# Varying a nanobody against putative stage III sporulation protein D

The target is putative stage III sporulation protein D: MYKKKYKSKQVEKRVLNVVNYVLDNKATIRETAKFFGVSKSTIHKDITERIFDLNPKKAIEVEKVLLFNKSERHLRGARATKLKFLMLREMSNKVIQGGV

The starting nanobody, numbered sequentially along its chain: EVQLLESGGGEVQPGGSLRLSCAASGFTVGRIFMSWYRQAPGKQREWVSTISPAGFIAYAESVKGRFTISRDNAKNTLYLQMSSLRAEDTAVYYCAAEVPVPNPSNPRTFGIQAYWGQGTLVTVKP

Co-folded model of the target and the binder:
Amino acid sequence: MYKKKYKSKQVEKRVLNVVNYVLDNKATIRETAKFFGVSKSTIHKDITERIFDLNPKKAIEVEKVLLFNKSERHLRGARATKLKFLMLREMSNKVIQGGV
Amino acid sequence: EVQLLESGGGEVQPGGSLRLSCAASGFTVGRIFMSWYRQAPGKQREWVSTISPAGFIAYAESVKGRFTISRDNAKNTLYLQMSSLRAEDTAVYYCAAEVPVPNPSNPRTFGIQAYWGQGTLVTVKP
Repeated sequence: MYKKKYKSKQVEKRVLNVVNYVLDNKATIRETAKFFGVSKSTIHKDITERIFDLNPKKAIEVEKVLLFNKSERHLRGARATKLKFLMLREMSNKVIQGGV
Repeated sequence: EVQLLESGGGEVQPGGSLRLSCAASGFTVGRIFMSWYRQAPGKQREWVSTISPAGFIAYAESVKGRFTISRDNAKNTLYLQMSSLRAEDTAVYYCAAEVPVPNPSNPRTFGIQAYWGQGTLVTVKP
């Protein structure tokens, strides 16, 4: 048997810790990378790819945080009412399907 | 205006199969967190499955391996394929669109605004 399993478990523990931090704090990728002392690309892969193999439900919950943080960034300094309208506009946009 | 209309419910024997549909209007199903919930008589509504905009899929443990969630973006329709049905699957099944919205008291945090269909009844005969 190949011994890759021990490295995989260490990575799994980091991925779960990173994801829990993001969920608990509604943290951005930048904030999370600073807290854990790792690159933004490592955090991005942990929370958008690696978490799905470990816990699909947590992957979906992280996706909600990332989407919310992306929308809040567009409305930086704006009131919560404007962010609500942005999210509702996304629901109403019937002409955009897939990566458009 | 957001509308969700479930269909495909009915009576089925144990071990049987049904496919539920949820036709959506007022939004694009591929861009929204779409879920199925169910409610048996006298019980609280329970989560069944979710498909995310990115295509992540999750199931409640009680239905894993028996139910399959999917969507057809061209028809703007969410599906739940149910197989190996059991008496405990008897419930009204609800389609839901779930939107993260900012909390009014703390706009750096968010809650979930859910939009619901009217439900479709699934009865698994004894």

All structures and binding effects here come from computation, not measurement, and may be mistaken.

## CDR2 and CDR3 at target E63 and K64

The first design makes A54S in the nanobody's CDR2, where the alanine's backbone hydrogen-bonds to target E63. The mutation is predicted to improve binding. Serine keeps that bond and adds its own to the same glutamate, the likely source of the gain, although binder R31 loses contact with target I96. This becomes the template, the best design so far, which each new design modifies until a better one replaces it.

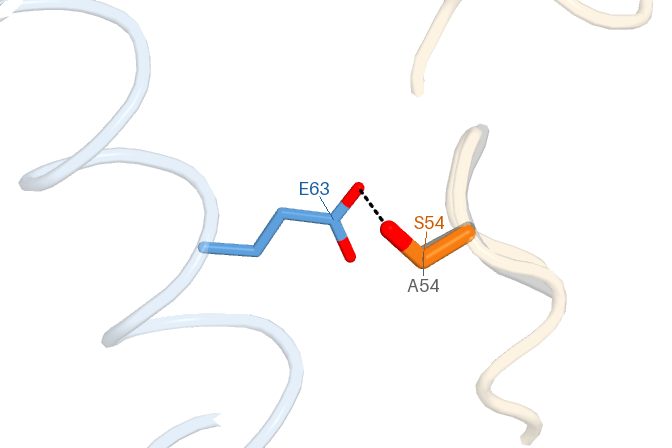
A54S beside target E63, with the old side chain gray, the new one orange and the target blue. Each close-up shows one of several predicted models, with close polar atoms joined by dashes; the text counts only contacts that most of the models share.

I112R changes a CDR3 isoleucine that rests against target K64. Predicted binding is sharply reduced, and no reliable pose emerges. Placing a positive charge beside a lysine is a plausible cause.

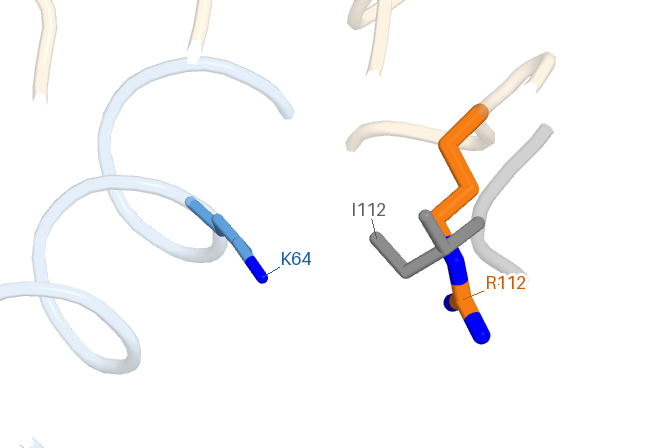
I112R overlaid on the template's pose, with target K64.

I112W replaces the same isoleucine at target K64 with a large aromatic. This design is expected to be a weaker binder. Tryptophan still reaches the lysine, but the nanobody docks differently, suggesting that the original arrangement has little room for extra bulk. I112 stays.

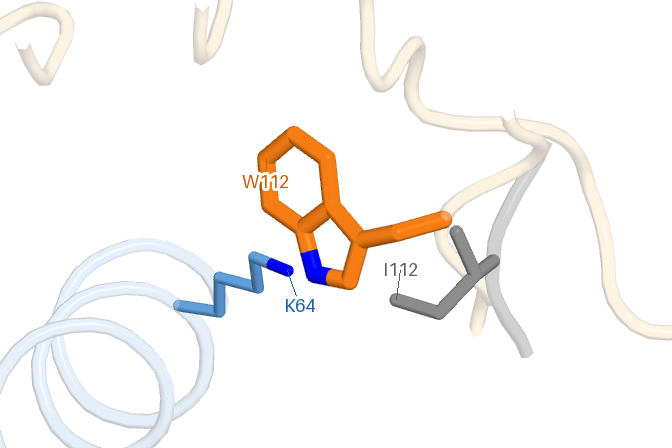
I112W next to target K64.

## The three loops, from target F52 to V95

R31Y+I57F+P100Q alters every CDR. Binder R31 grazes target E90 and M91, binder I57 grazes target F52, P56 and I60, and binder P100 lies against target K64. Together the mutations are predicted to stabilize the complex greatly, and all three enter the template.

In a shifted pose, Y31 meets target V95 and F57 meets target F52. Q100 hydrogen-bonds to the backbone of target K64, which proline has no donor to do, and lies against both that lysine and target F68. Binder F33 and P53 gain contact with target L67, while binder S52 and F56 leave target I60. Any of the new contacts could contribute to the gain.

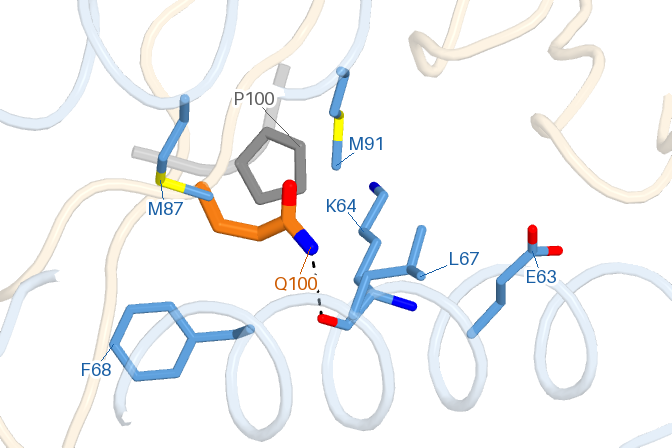
P100Q among target E63, K64, L67, F68, M87 and M91.

In I32L+S54Y+Y115M, CDR1's I32 has no consistent partner, S54 hydrogen-bonds to target E63, and CDR3's Y115 skims target L88. Predicted binding falls steeply, with no dependable pose. Swapping the small serine for a bulky ring may disrupt the bonds to the glutamate, though the other mutations could share the blame.

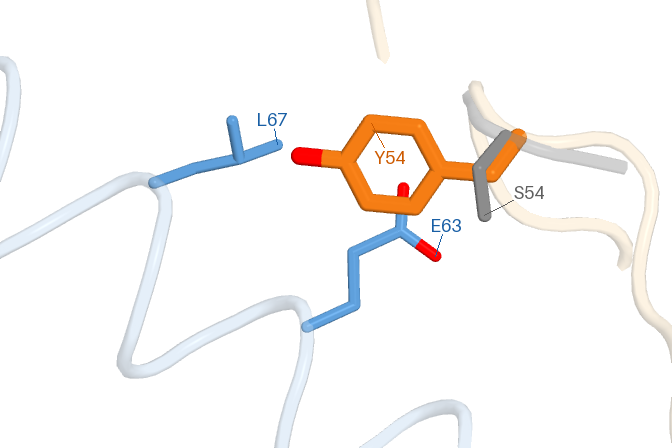
S54Y placed on the template's pose, near target E63 and L67.

S52P+F57D+I112F replaces a serine bonded to target E63, the ring against target F52 and the isoleucine against target K64. The combination is predicted to impair binding. The nanobody sits differently, with P52 against target I60 and E63, D57 only brushing target F52, and F112 still on the lysine. Losing the serine's hydrogen bond and the aromatic contact may outweigh what proline adds.

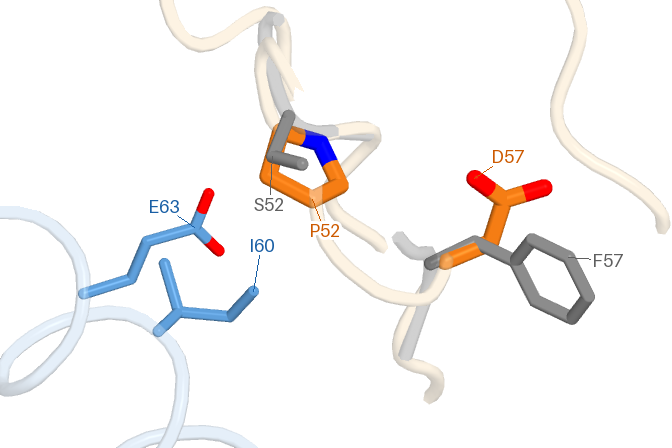
S52P+F57D with target I60 and E63, the old binder overlaid on the new pose.

F33A+P53L+R108Y trims CDR1's F33, which spans target I60, E63, K64 and L67. It also changes CDR2's P53, against target L67, and CDR3's R108, at the edge of target F68. A much weaker binder is expected, and its placement is uncertain. Removing such a well-connected ring is the obvious suspect, but it is not tested alone.

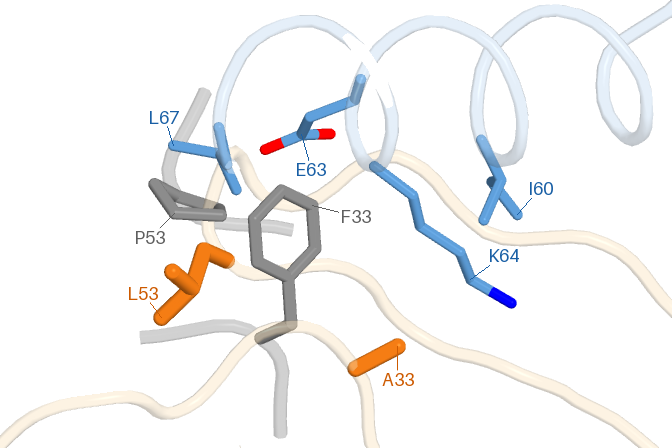
F33A+P53L with target I60, E63, K64 and L67.

T28Y+P53N+I112W changes a CDR1 threonine that skims target S92, along with the residues on target L67 and K64. This is predicted to destabilize the complex severely. In a different pose, W112 touches the lysine, while Y28 and N53 find no lasting partners. I112W is already unfavorable alone, and losing the proline's contact may add to the cost.

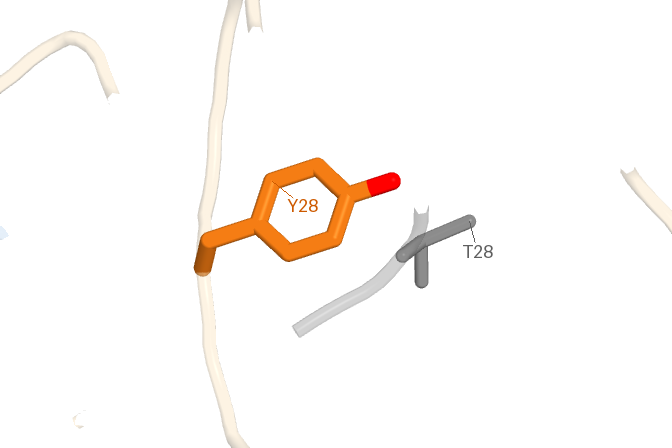
T28Y, with the old binder overlaid on the new pose and no target residue near enough to draw.

T50N+P53W+Y115M replaces CDR2 residues that lean on target I60 and L67, plus the tyrosine near target L88. Predicted binding is greatly reduced. Without a trustworthy pose the cause is unclear, but a polar amide and a large indole may both fit poorly against these aliphatic side chains.

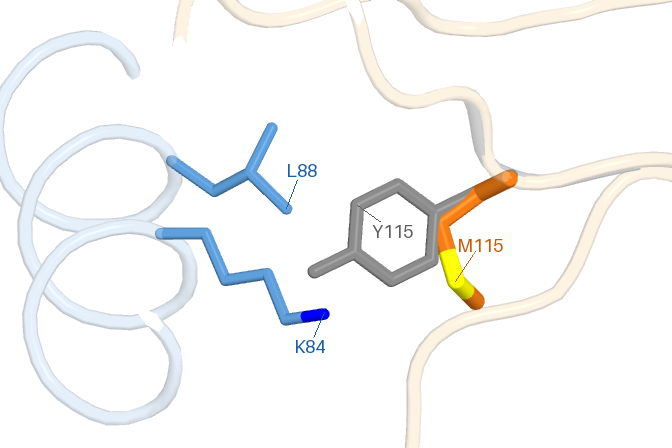
Y115M on the template's pose, with target K84 and L88.

## Binder positions 57 and 100, facing target F52 and K64

The template still carries A54S and R31Y+I57F+P100Q. F57I returns the residue against target F52 to its starting identity. This mutation alone is predicted to impair binding severely, and it leaves no convincing pose. Contact between the two aromatic rings appears important in this template.

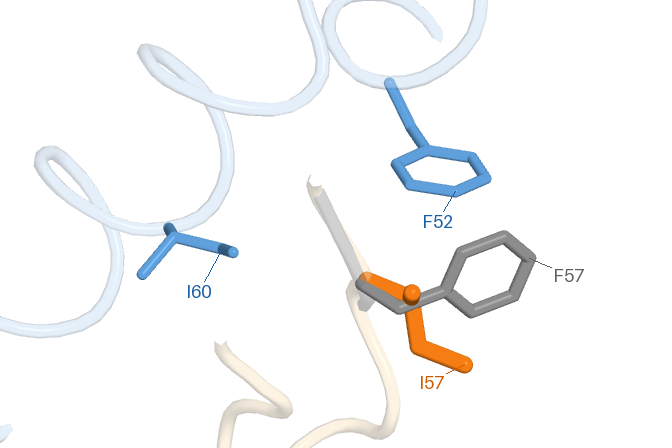
F57I on the template's pose, beside target F52 and I60.

Q100L+T109S+Q113K is confined to CDR3. Q100 bonds to the backbone of target K64 and touches target F68, T109 grazes that same ring, and Q113 has no regular partner. Predicted binding is essentially unchanged, so the template stays. The pose shifts, and L100 keeps contact with the lysine without the hydrogen bond, while binder P53 leaves target L67. S109 and K113 remain peripheral. In this combination, leucine's nonpolar bulk may be an adequate substitute for glutamine.

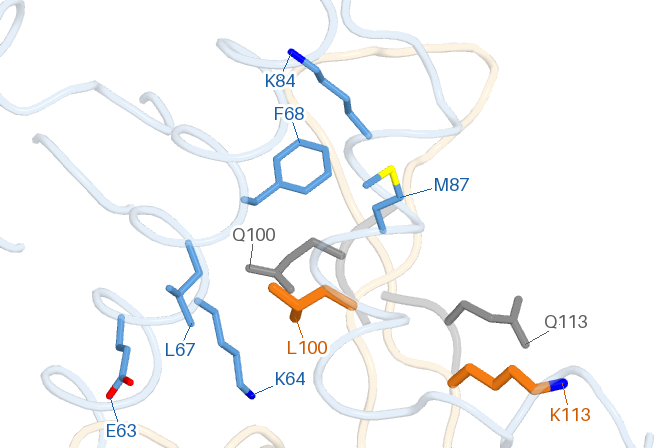
Q100L+Q113K with target E63, K64, L67, F68, K84 and M87.

Y31R+F56L+Q100P restores two starting residues, replacing the tyrosine on target V95 and the glutamine on target K64 and F68. It also shrinks CDR2's F56, which touches target T48, F52 and A59. The design is expected to bind about as well as the template, and is not carried forward.

With the pose shifted, R31 only brushes target E90, P100 touches target K64 and F68, and binder P53 loses target L67. L56 settles against target F52, A59 and I60, and binder S52 also regains that isoleucine. Gains in CDR2 may be offsetting losses elsewhere.

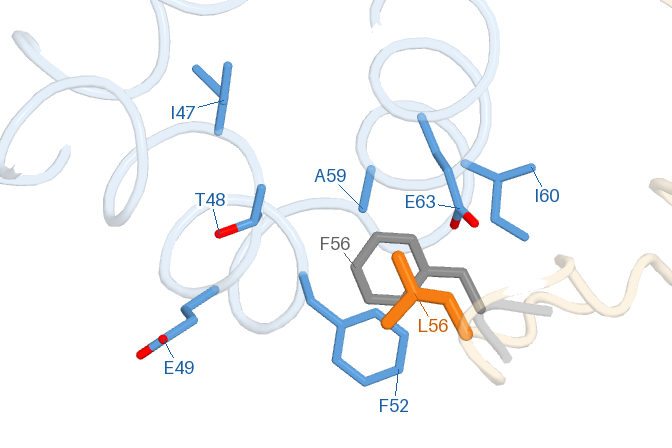
F56L among target I47, T48, E49, F52, A59, I60 and E63.

Q100P on its own removes the glutamine's hydrogen bond to target K64. Predicted binding drops a long way. The pose shifts, proline touches target M87 instead, and binder F33 and P53 both lose target L67. Glutamine seems to help seat the loops, and the contrast with the previous design suggests that Y31R, F56L or both compensate there.

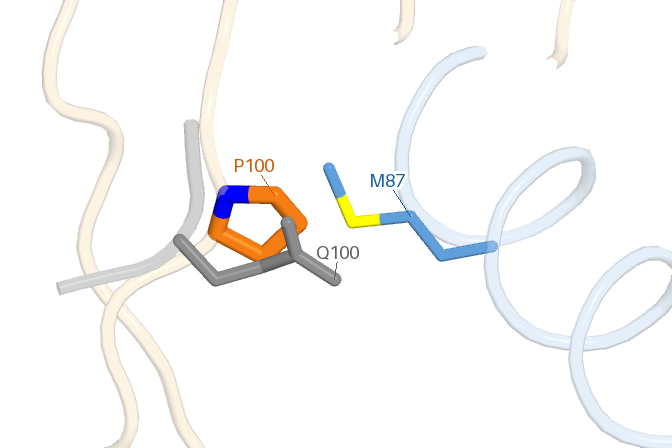
Q100P near target M87, with the old binder overlaid on the new pose.

F57G strips away the side chain that meets target F52. The complex is predicted to be strongly destabilized, with no well-defined pose. As with F57I, the missing ring is a likely cause, and glycine may also loosen CDR2.

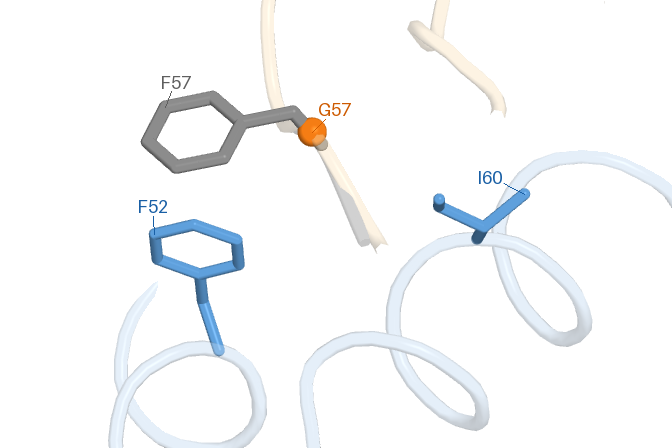
F57G on the template's pose, with target F52 and I60.

Q100A cuts the glutamine at target K64 and F68 down to a methyl side chain. It is expected to give a far weaker binder, and no pose can be assigned with confidence. Alanine offers neither glutamine's amide nor leucine's reach, which may explain the loss.

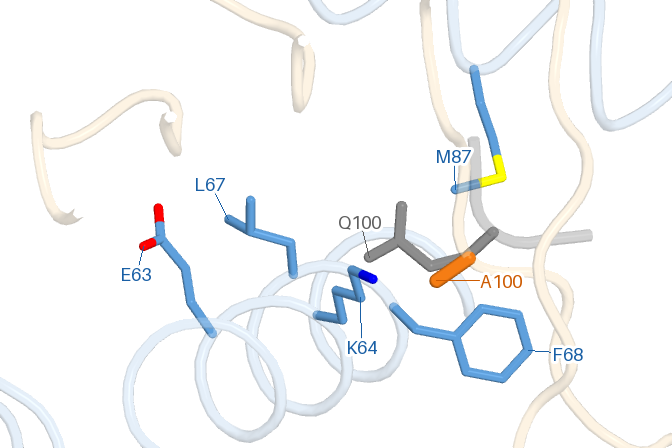
Q100A on the template's pose, with target E63, K64, L67, F68 and M87.

## CDR2 and the patch around target A59 and I60

F56L+F57T+Q113H replaces both CDR2 phenylalanines, the first touching target T48, F52 and A59 and the second target F52, along with an unengaged CDR3 glutamine. Predicted binding is improved, and this design becomes the template.

L56 fits against target F52, A59 and I60, and binder S52 recovers its contact with that isoleucine. T57 makes only glancing contact with target F52, P56 and I60, as does H113 with target V95. The branched leucine may suit this nonpolar patch well enough to make the ring at 57 dispensable, although no design isolates its effect.

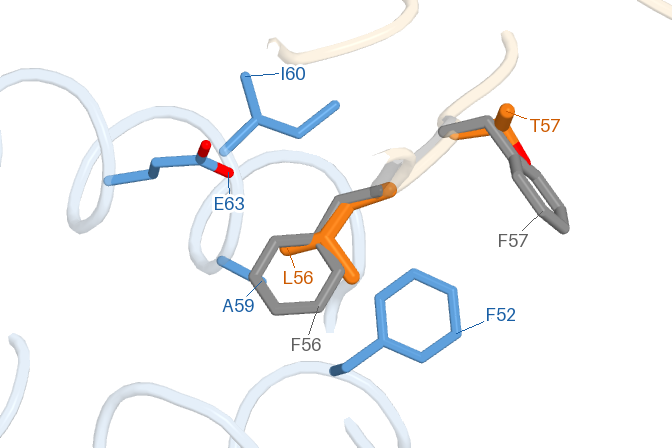
F56L+F57T with target F52, A59, I60 and E63, the old binder overlaid on the new pose.

In Y31R+A58V+T109S, Y31 now lacks a stable partner, CDR2's A58 sits against target P56 and K57, and T109 skims target F68. The mutations are predicted to impair binding heavily. V58 touches target P56 and I60 in a shifted pose, and binder T50 and S52 both lose that isoleucine. R31 and S109 gain nothing. Since both also appear in designs with little predicted change, crowding by valine is the likeliest explanation.

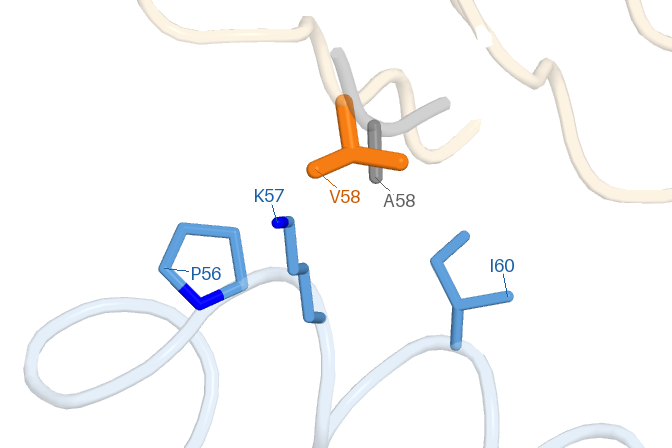
A58V beside target P56, K57 and I60.

L56Q+P102R+G111L changes the leucine on target F52, A59 and I60, a CDR3 proline on target F68, and a CDR3 glycine with no persistent contact. Predicted binding is much reduced.

The pose shifts, and Q56 keeps target F52 and hydrogen-bonds to the backbone of target T48. R102 forms a salt bridge with target E72 and a backbone hydrogen bond to target S92, but lies near the positive target R89. Binder F27 gains target M91, and binder Y31 gains target K84 and M87, while binder S52 and P53 lose target I60 and L67, respectively. The added contacts apparently fail to repay the lost nonpolar packing and possible charge repulsion.

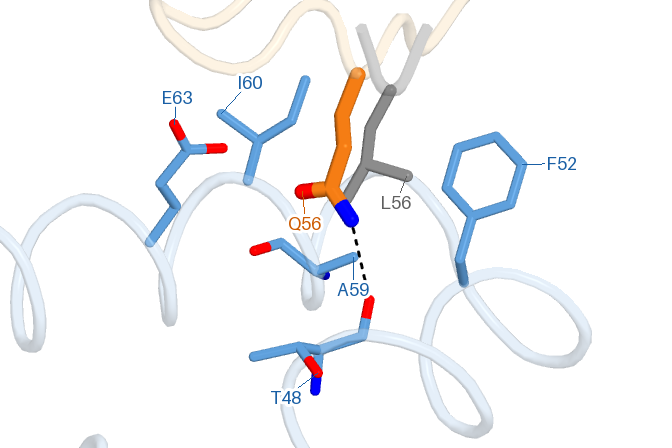
L56Q with target T48, F52, A59, I60 and E63.

## The whole interface

The best design overall is R31Y+A54S+F56L+I57T+P100Q+Q113H relative to the start. It is expected to be a far stronger binder than the starting nanobody, and its interface is modelled with confidence.

Its sequence: EVQLLESGGGEVQPGGSLRLSCAASGFTVGYIFMSWYRQAPGKQREWVSTISPSGLTAYAESVKGRFTISRDNAKNTLYLQMSSLRAEDTAVYYCAAEVQVPNPSNPRTFGIHAYWGQGTLVTVKP

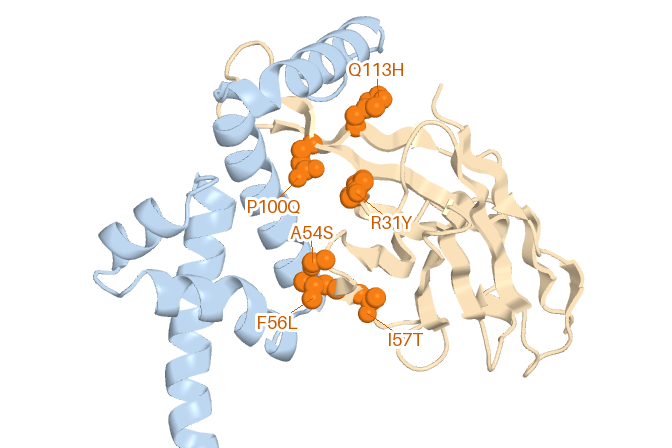
The final complex, with the target pale blue, the binder pale orange and side chains that differ from the start as orange spheres.

The predictions favor a binder that covers the target's helical surface from F52 to F68 with closely fitting, mostly nonpolar side chains. Binder F33 spans target I60, E63, K64 and L67, and binder F110 covers target K26, K64, V65 and F68. Binder prolines 53 and 102 rest on target L67 and F68, and framework W47 meets target K57. Near target F52, the favored arrangement is leucine at binder position 56 with threonine at 57, or an aromatic at 57 if 56 remains phenylalanine.

The preferred polar contacts are specific. Small hydroxyl side chains at binder positions 52 and 54 hydrogen-bond to target E63. Target K64 takes a salt bridge from binder E98 and a bond to its backbone from binder Q100, although leucine or proline at 100 is tolerated in particular combinations.

The predictions argue against arginine or tryptophan at binder position 112, and against alanine or proline as a lone change at 100. Less certainly, because the mutations come in groups, they disfavor shrinking binder F33, replacing P53, enlarging positions 54 or 58, and trading the nonpolar contacts at 56 and 102 for polar ones.